Sequence edits on a three-helix minibinder against a DNA repair protein

The target here is the methylated-DNA–protein-cysteine methyltransferase from Rubritalea, a member of a family that repairs alkylated DNA by moving the alkyl group onto one of its own cysteines. Both the structures and the outcomes below are computed, not measured, so real binding could turn out differently.

Target sequence: MQIYFSYFDCPIGKIRLRAWNEGLIALDHVNQQGTTSAEWIENPRHPILLKATTQLAEYFAGSRKSFTTALSPEGTPFQLKVWDALSQIPYGEIVNYSTIAERINNPKAVRAVGAANGRNPLSIFVPCHRVTGKNGTLTGYAGGLSNKQILLELESRYAPMNHLL

The starting design is a 68-residue minibinder with three helices.

Starting design: QEDFSEEEYKELERQREEMIKRLEELLKKDPDNIPAKAMLLFYKSTKDVAALAPVIKKFSEIIEKLKQ

A model of the two together, with the target as the first chain:
Amino acid sequence: MQIYFSYFDCPIGKIRLRAWNEGLIALDHVNQQGTTSAEWIENPRHPILLKATTQLAEYFAGSRKSFTTALSPEGTPFQLKVWDALSQIPYGEIVNYSTIAERINNPKAVRAVGAANGRNPLSIFVPCHRVTGKNGTLTGYAGGLSNKQILLELESRYAPMNHLL
Amino acid sequence: QEDFSEEEYKELERQREEMIKRLEELLKKDPDNIPAKAMLLFYKSTKDVAALAPVIKKFSEIIEKLKQ
């Protein structure tokens, strides 16, 4: 499969988006970027990448609360279950890992849920920033603690009142 | 819309410059405004102004609300 990529400058840094013909496969934070593969094609006009960057611009502007960009993350069946459950957390809400474990019908798998959350390839689109540890710690976010705080602060400011805890 | 006329490209570039000016003024008064920072970064870093067309109206409205 042919991989396309583009960059997007935003308050959490210059992120890199990767896609193929059916969806986004990765959002690479600054600390997750290495050299690009020789086989990848930089194409910011690719329809999936353009839609993704437009929706991210709207998200950071505070006007977009959910995404319609097609997602194609690769992972184990367990990881895919966790990431699907993360996608159902409403904008501006925060849940803990045990809540996610319950929602995937595996309430004993709390540590494994945390590990899967940290390996989310599509931060923001799959809202791993909306999950916290039992005591509200900001650990386990692939983009770093200050980036998670930026996302949560943005969402807290624009969330509907009935979605605040 | 990748097929804008020369006149349409000139208008989009004028709108980009106007939006950057408005956002820079807003950030002087409120330097930690995340939406304003994000919109400014998007407007400054986008090389093809045609990519800005879908958001210009919405972002202009957001800027007006942020000034309140």
């Amino acid at each position: 499969m042919q991989i396309y990529f583009s960059y997007f400058d935003c308050p959490i840094g210059k992120i890199r988006l990767r896609a193929w013909n059916e969806g986004l496969i990765a959002l690479d934070h600054v600390n997750q970027q290495g050299t690009t593969s020789a086989e990848w094609i930089e194409n910011p006009r690719h329809p999936i990448l353009l839609k993704a960057t437009t929706q991210l611009a709207e998200y950071f502007a505070g006007s977009r609360k959910s995404f319609t960009t097609a997602l194609s993350p690769e992972g184990t069946p367990f990881q895919l279950k966790v990431w699907d459950a993360l996608s159902q957390i409403p904008y501006g809400e925060i849940v803990n890992y045990s809540t996610i474990a319950e929602r995937i019908n595996n309430p004993k798998a709390v540590r494994a849920v945390g590990a899967a959350n940290g390996r989310n390839p599509l931060s923001i689109f799959v809202p791993c920033h909306r999950v916290t540890g039992k005591n509200g710690t900001l650990t386990g976010y692939a983009g770093g603690l200050s980036n998670k705080q930026i996302l949560l602060e943005l969402e807290s400011r624009y969330a509907p009142m009935n979605h605040l805890l | 819309q990748e097929d804008f006329s020369e006149e349409e490209y000139k208008e989009l570039e004028r709108q980009r410059e106007e939006m950057i000016k408005r956002l820079e003024e807003l950030l002087k008064k409120d330097p930690d405004n995340i939406p304003a920072k994000a919109m400014l970064l998007f407007y400054k870093s986008t090389k093809d102004v045609a990519a800005l067309a879908p958001v210009i109206k919405k972002f202009s409205e957001i800027i007006e609300k942020l000034k309140q």

Helices 2 and 3 of the binder do most of the touching. From helix 2, P35 packs against the target's A61, L154 and Y158, A38 against P11 and F60, and M39 against A61. Further along, L41 covers D9, C10 and P11, F42 meets F8 and A57, and S45 rests on D9. In the loop that follows, D48 forms a salt bridge with the target's R45. From helix 3, F59 packs against A57, E58 and A61, while the binder's K58 pairs with the target's E58. Most of this surface is greasy, with a few charges around it.

The first design carried three edits, A38D/I62Y/L66A. It is predicted to bind much worse, and the working design stayed as it was. A38 had packed against the target's P11 and F60, while I62 and L66 made only light contact, near A61 and S63 and near R157 and Y158. With the edits, the model no longer placed any of the three with confidence. A charged aspartate facing a proline and a phenylalanine is a likely contributor, but the three edits can't be separated.

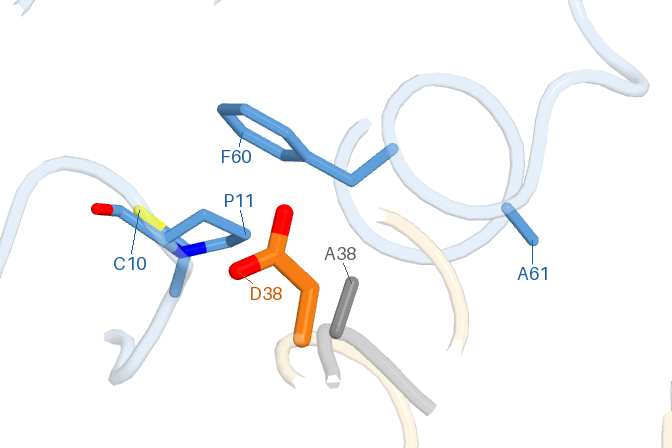
A38D, laid onto the earlier design's pose, with the old side chain in gray, the new one in orange and the target's C10, P11, F60 and A61 in blue. Only one of the repeated predictions is pictured each time, with dashes for its possible hydrogen bonds; some don't hold up in repeat predictions, and the text doesn't count them.

The next design had one edit, I62D, on helix 3. This single change is predicted to be severely damaging, and I62 was kept. The isoleucine had only grazed the target's A61 and S63, yet with aspartate there the confident placement was lost. A negative charge probably suits the edge of a greasy contact poorly.

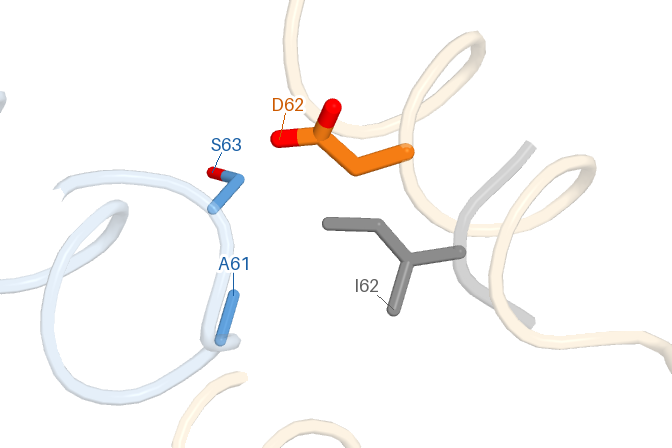
I62D on helix 3, with the target's A61 and S63.

F59L/L66M came next, both on helix 3. Predicted binding is far weaker, and neither edit was carried forward. F59 had packed against A57, E58 and A61; leucine only brushed A57 and A61. M66 kept a light touch on Y158 but not on R157. The binder's V55 picked up contacts with T54 and E58, which evidently did not make up the difference. The likely reason is the lost aromatic ring, though the pair was tested together.

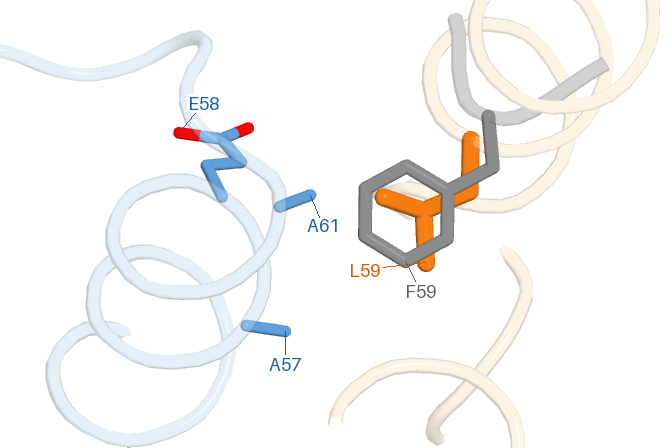
F59L on helix 3, with the target's A57, E58 and A61.

L41N/F42L changed two neighbors on helix 2. The design comes out far behind in the prediction, so L41 and F42 stayed. L41 had covered D9, C10 and P11, and F42 had packed against F8 and A57; neither replacement was placed with confidence. Asparagine gives up greasy surface and leucine gives up a ring, and either loss could be to blame.

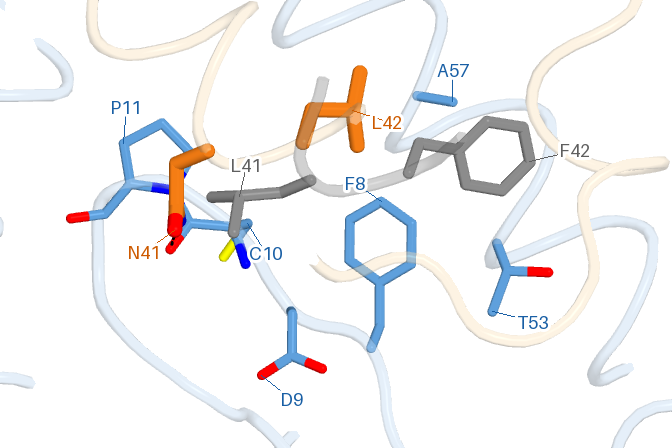
L41N and F42L on helix 2, with the target's F8, D9, C10, P11, T53 and A57.

I34Y/A38V/M39Y put more bulk on helix 2. The trio is predicted to be highly damaging and was dropped. I34 had lightly touched P11, F60, I150 and L154, A38 had packed against P11 and F60, and M39 against A61. None of the new side chains held a confident position. All three are larger than what they replaced, so crowding is a fair guess, with no way to tell which one mattered most.

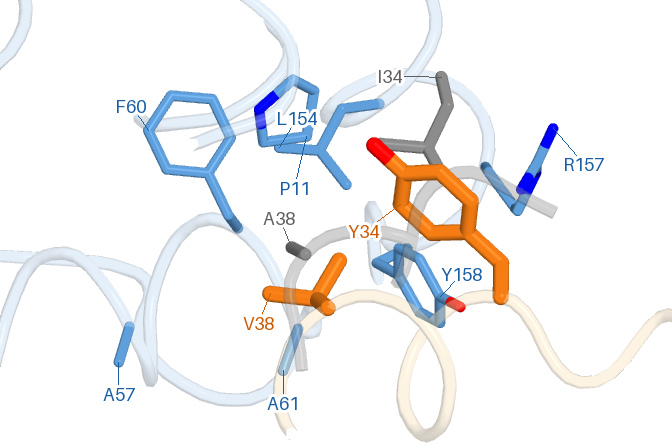
I34Y and A38V on helix 2, with the target's P11, A57, F60, A61, L154, R157 and Y158.

L41Q/F42R/L66D swapped three greasy residues for polar or charged ones. Predicted binding is again much weaker, and the working design did not change. The contacts of L41 with D9, C10 and P11, of F42 with F8 and A57, and of L66 near R157 and Y158 all lost their confident placement. Trading greasy surface for polarity at three places at once probably explains it, but not how much each edit cost.

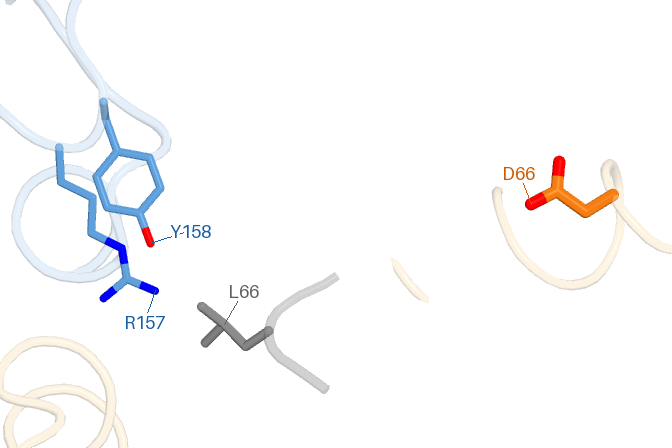
L66D, laid onto the earlier design's pose, with the target's R157 and Y158.

E13K sits on helix 1, away from the target. It is predicted to be advantageous, and K13 joined the working design. Neither the old glutamate nor the new lysine had a steady contact with the target. The one gain was elsewhere, where the binder's V55 now packed against E58. The contacts don't explain how a charge reversal at position 13 would bring this about.

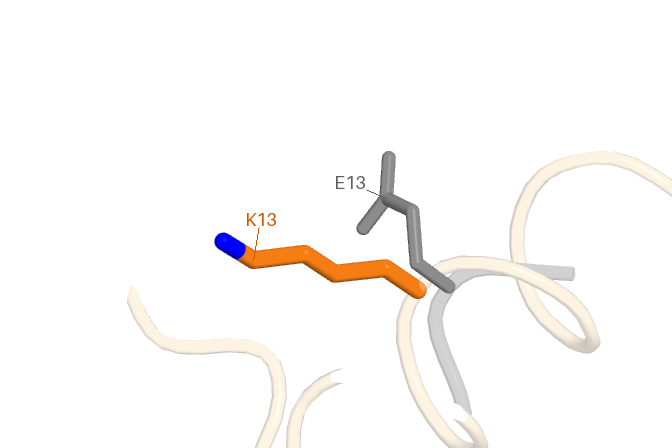
E13K on helix 1, where no target residue is close enough to be drawn.

S45L replaced a small polar residue near the end of helix 2. On its own it is predicted to be very harmful, and S45 remained. The serine had rested against the target's D9; the leucine had no confident placement. A larger, greasy side chain is probably a poor neighbor for a charged aspartate.

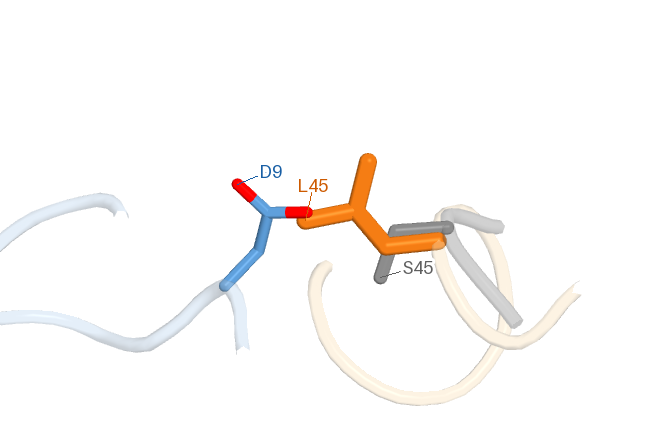
S45L, laid onto the earlier design's pose, with the target's D9.

I34W/P35Y/D48V combined two aromatic edits on helix 2 with the loss of a charge in the loop. The design is predicted to bind far worse, and none of it was kept. I34 had packed against P11, P35 against A61, L154 and Y158, and D48 had held its salt bridge to R45. All three contacts lost their confident placement. Valine cannot pair with arginine, which may account for part of the drop; the added bulk may account for the rest.

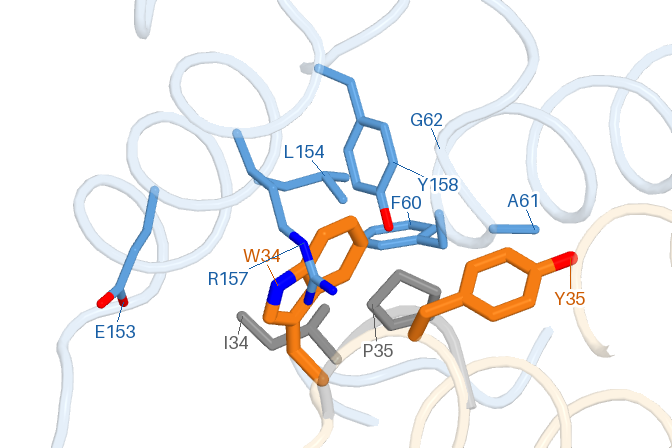
I34W and P35Y, laid onto the earlier design's pose, with the target's F60, A61, G62, E153, L154, R157 and Y158.

L41I/S45A made two conservative changes on helix 2. Even so, the pair comes out far behind in the prediction and went no further. I41 still covered D9, C10 and P11, and A45 still touched D9. Elsewhere, I34 moved its packing from P11 to L154, and V55 lost its contact with the target's E58. Those shifts hardly seem enough to explain so large a drop.

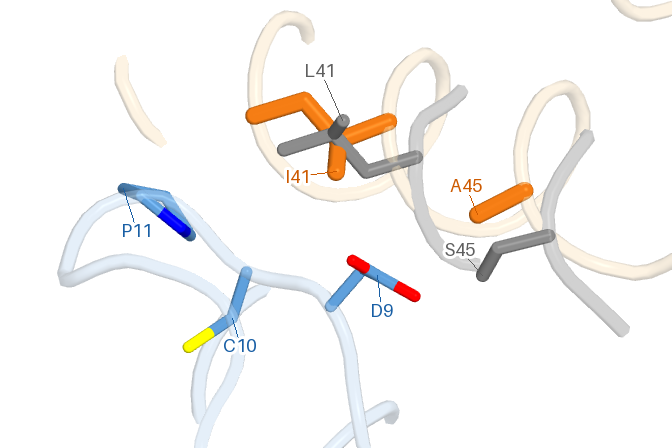
L41I and S45A on helix 2, with the target's D9, C10 and P11.

L41M/T46S paired another greasy swap at position 41 with a small trim in the loop. This too is predicted to be strongly damaging, and L41 and T46 stayed. M41 kept all three of leucine's partners, D9, C10 and P11, and position 46 had no steady contact before or after. Nothing in the contacts accounts for the result.

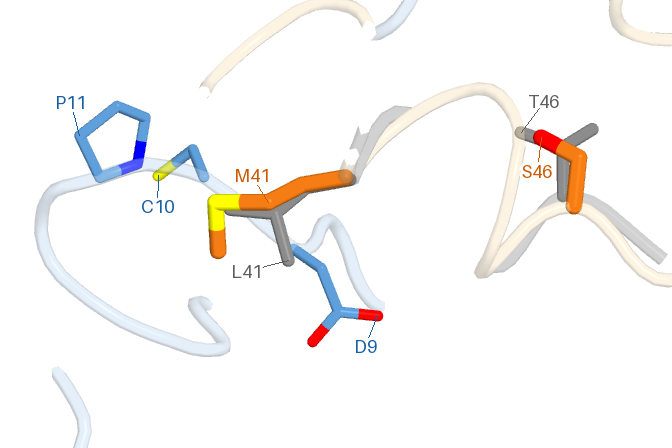
L41M and T46S, with the target's D9, C10 and P11.

V55F enlarged a residue on helix 3. Predicted binding is much weaker, and V55 was retained. The phenylalanine kept the contact with the target's E58 and added T54. But F42 lost its packing against F8, and F59 lost its contact with E58. The larger ring may have gained its own contact at the expense of its neighbors'.

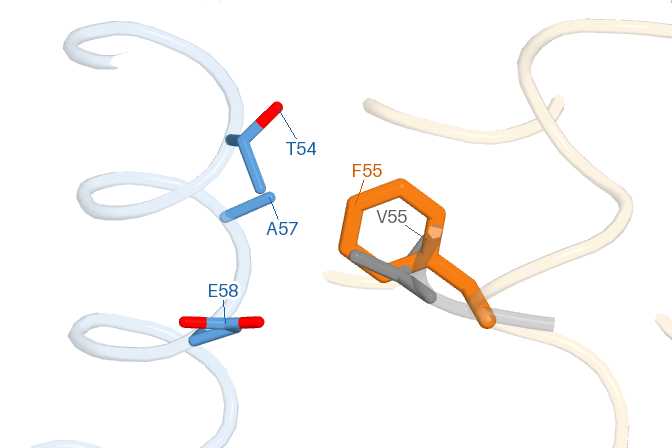
V55F on helix 3, with the target's T54, A57 and E58.

L41V shortened the side chain at position 41. Alone, it is predicted to be very damaging, and the leucine stayed. Valine still packed against D9 but no longer reached C10 or P11, and I34 also lost P11. The binder's K58 packed against the target's E58 but came close to R64, another positive charge. The smaller side chain probably leaves part of this surface uncovered.

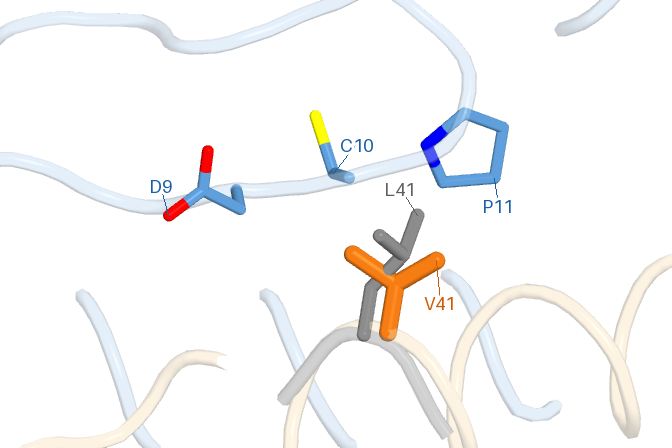
L41V on helix 2, with the target's D9, C10 and P11.

L41M/K58E joined methionine at position 41 to a charge reversal on helix 3. The pair is predicted to bind better, and both edits were carried forward. M41 kept D9, C10 and P11. The binder's new E58 gave up a salt bridge and now sat near the target's own E58, a like charge, but it packed there and hydrogen-bonded to S63. P35 lost its contact with L154. The hydrogen bond may help offset the repulsion, though neither edit can claim the gain alone.

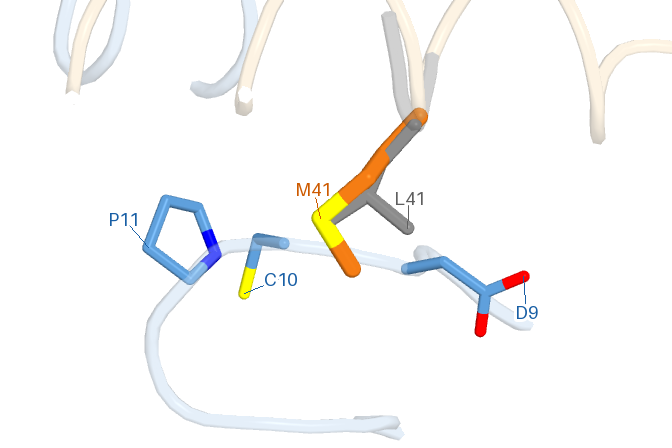
L41M on helix 2, with the target's D9, C10 and P11.

K47E/L52Y/I56Q altered three positions with no steady contact with the target. The trio is predicted to be harmless, neither helping nor hurting noticeably, and it was not adopted. P35 regained L154 while I34 lost P11. Since none of the edited residues touches the target, a neutral result is unsurprising.

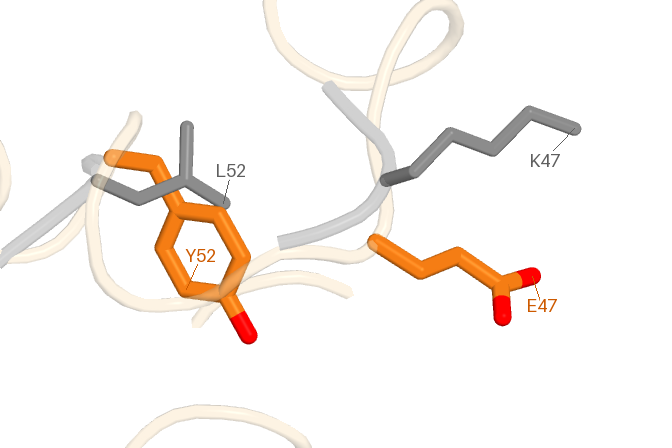
K47E and L52Y, where no target residue is close enough to be drawn.

L26F changed a residue on helix 1. It is predicted to be tolerated, with no real difference either way, so L26 was left in place. Neither side chain had a steady contact with the target, and no other contact changed. A swap between two greasy residues away from the interface might well pass unnoticed.

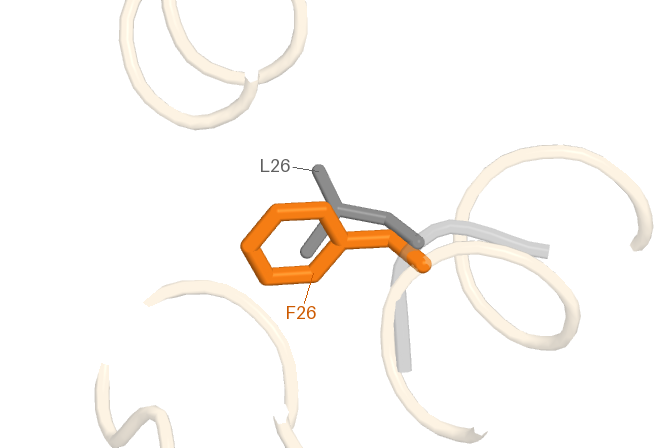
L26F on helix 1, where no target residue is close enough to be drawn.

K37Q/A51V/L66R spread three edits over helices 2 and 3. The design comes out ahead in the prediction, and all three joined the working design. Position 37 had no steady contact before or after. A51 had only skimmed L50 and T54, whereas V51 packed against P44 and L50. R66 packed against Y158, and its side chain hydrogen-bonded to the backbone of A61. F42 also gained T53 and P54 gained T54, while V55 lost the target's E58. The new contacts at 51 and 66 plausibly contribute, but the trio was not taken apart.

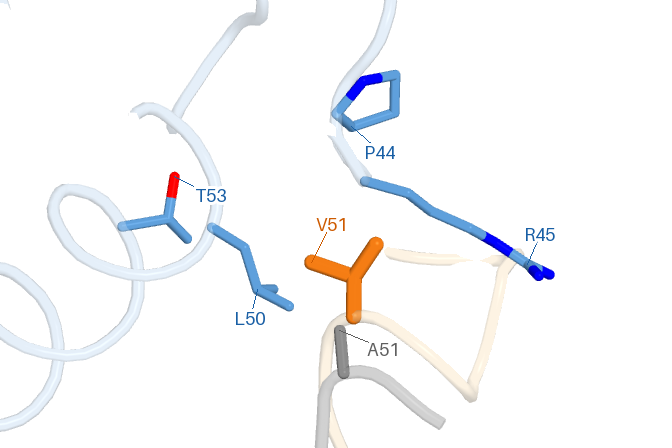
A51V on helix 3, with the target's P44, R45, L50 and T53.

F59L returned, this time alone. It is predicted to be severely harmful, and F59 stayed. The phenylalanine had packed against A57, E58 and A61; the leucine had no steady contact at all. Other contacts went too: M39 with A61, the binder's E58 with S63, and R66 with the backbone of A61. The smaller side chain, lacking a ring, apparently cannot fill this spot.

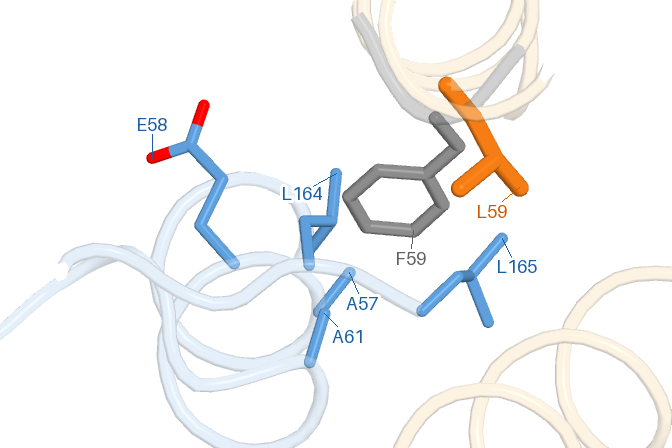
F59L on helix 3, with the target's A57, E58, A61, L164 and L165.

I34L/F42Y made two mild changes on helix 2. Predicted binding is about level with the working design, so the edits were not taken up. L34 packed more firmly against P11 and L154 than isoleucine had, but its light touch on F60 was gone. Y42 kept F8 and A57 and lost T53. Tyrosine keeps the aromatic ring, which may be why the pair was tolerated.

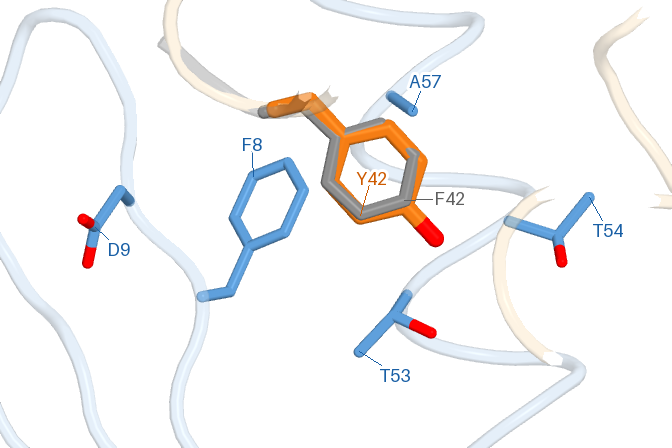
F42Y on helix 2, with the target's F8, D9, T53, T54 and A57.

The overall best is therefore the design that added K37Q/A51V/L66R to E13K and L41M/K58E. It is predicted to bind far better than the starting design, with a confidently modelled interface.

Final design: QEDFSEEEYKELKRQREEMIKRLEELLKKDPDNIPAQAMLMFYKSTKDVAVLAPVIKEFSEIIEKRKQ

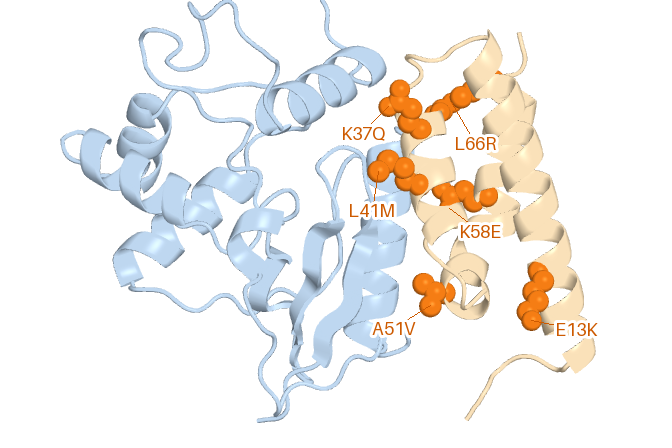
The whole final complex, with the target in pale blue, the binder in pale orange and the side chains that differ from the start as orange spheres.

What does this target want from a binder? The predictions favor a greasy face on helices 2 and 3, with polar groups at selected points. The clearest position is F59, which needs its aromatic ring against A57, E58 and A61; leucine failed there alone and in a pair. Position 42 also seems to want a ring, since tyrosine was tolerated alongside I34L, while leucine and arginine appeared only in designs that did badly.

Position 41 favors a long, greasy side chain over D9, C10 and P11. Leucine worked and valine alone did not. Methionine did well beside K58E but poorly beside T46S, so its value depends on its company or remains unsettled. Asparagine, glutamine and isoleucine all sat in losing combinations.

Some positions want restraint. S45 should stay small and polar beside the target's D9, since leucine there was predicted to be very damaging. V55 should not grow into phenylalanine, and I62 should not become aspartate. Large or charged replacements at I34, P35, A38 and M39 came only in failing groups, so caution is sensible there, though no single culprit is proven.

At the edges, polar contacts have a place. D48 pairs with the target's R45, and in the final model Y9 hydrogen-bonds to that same arginine. Glutamate at 58, valine at 51 and arginine at 66 all arrived in winning combinations, which supports them without proving each one. Away from the interface, several changes were neutral, yet E13K helped without touching the target. Contacts are a good guide to this surface, but not a complete one.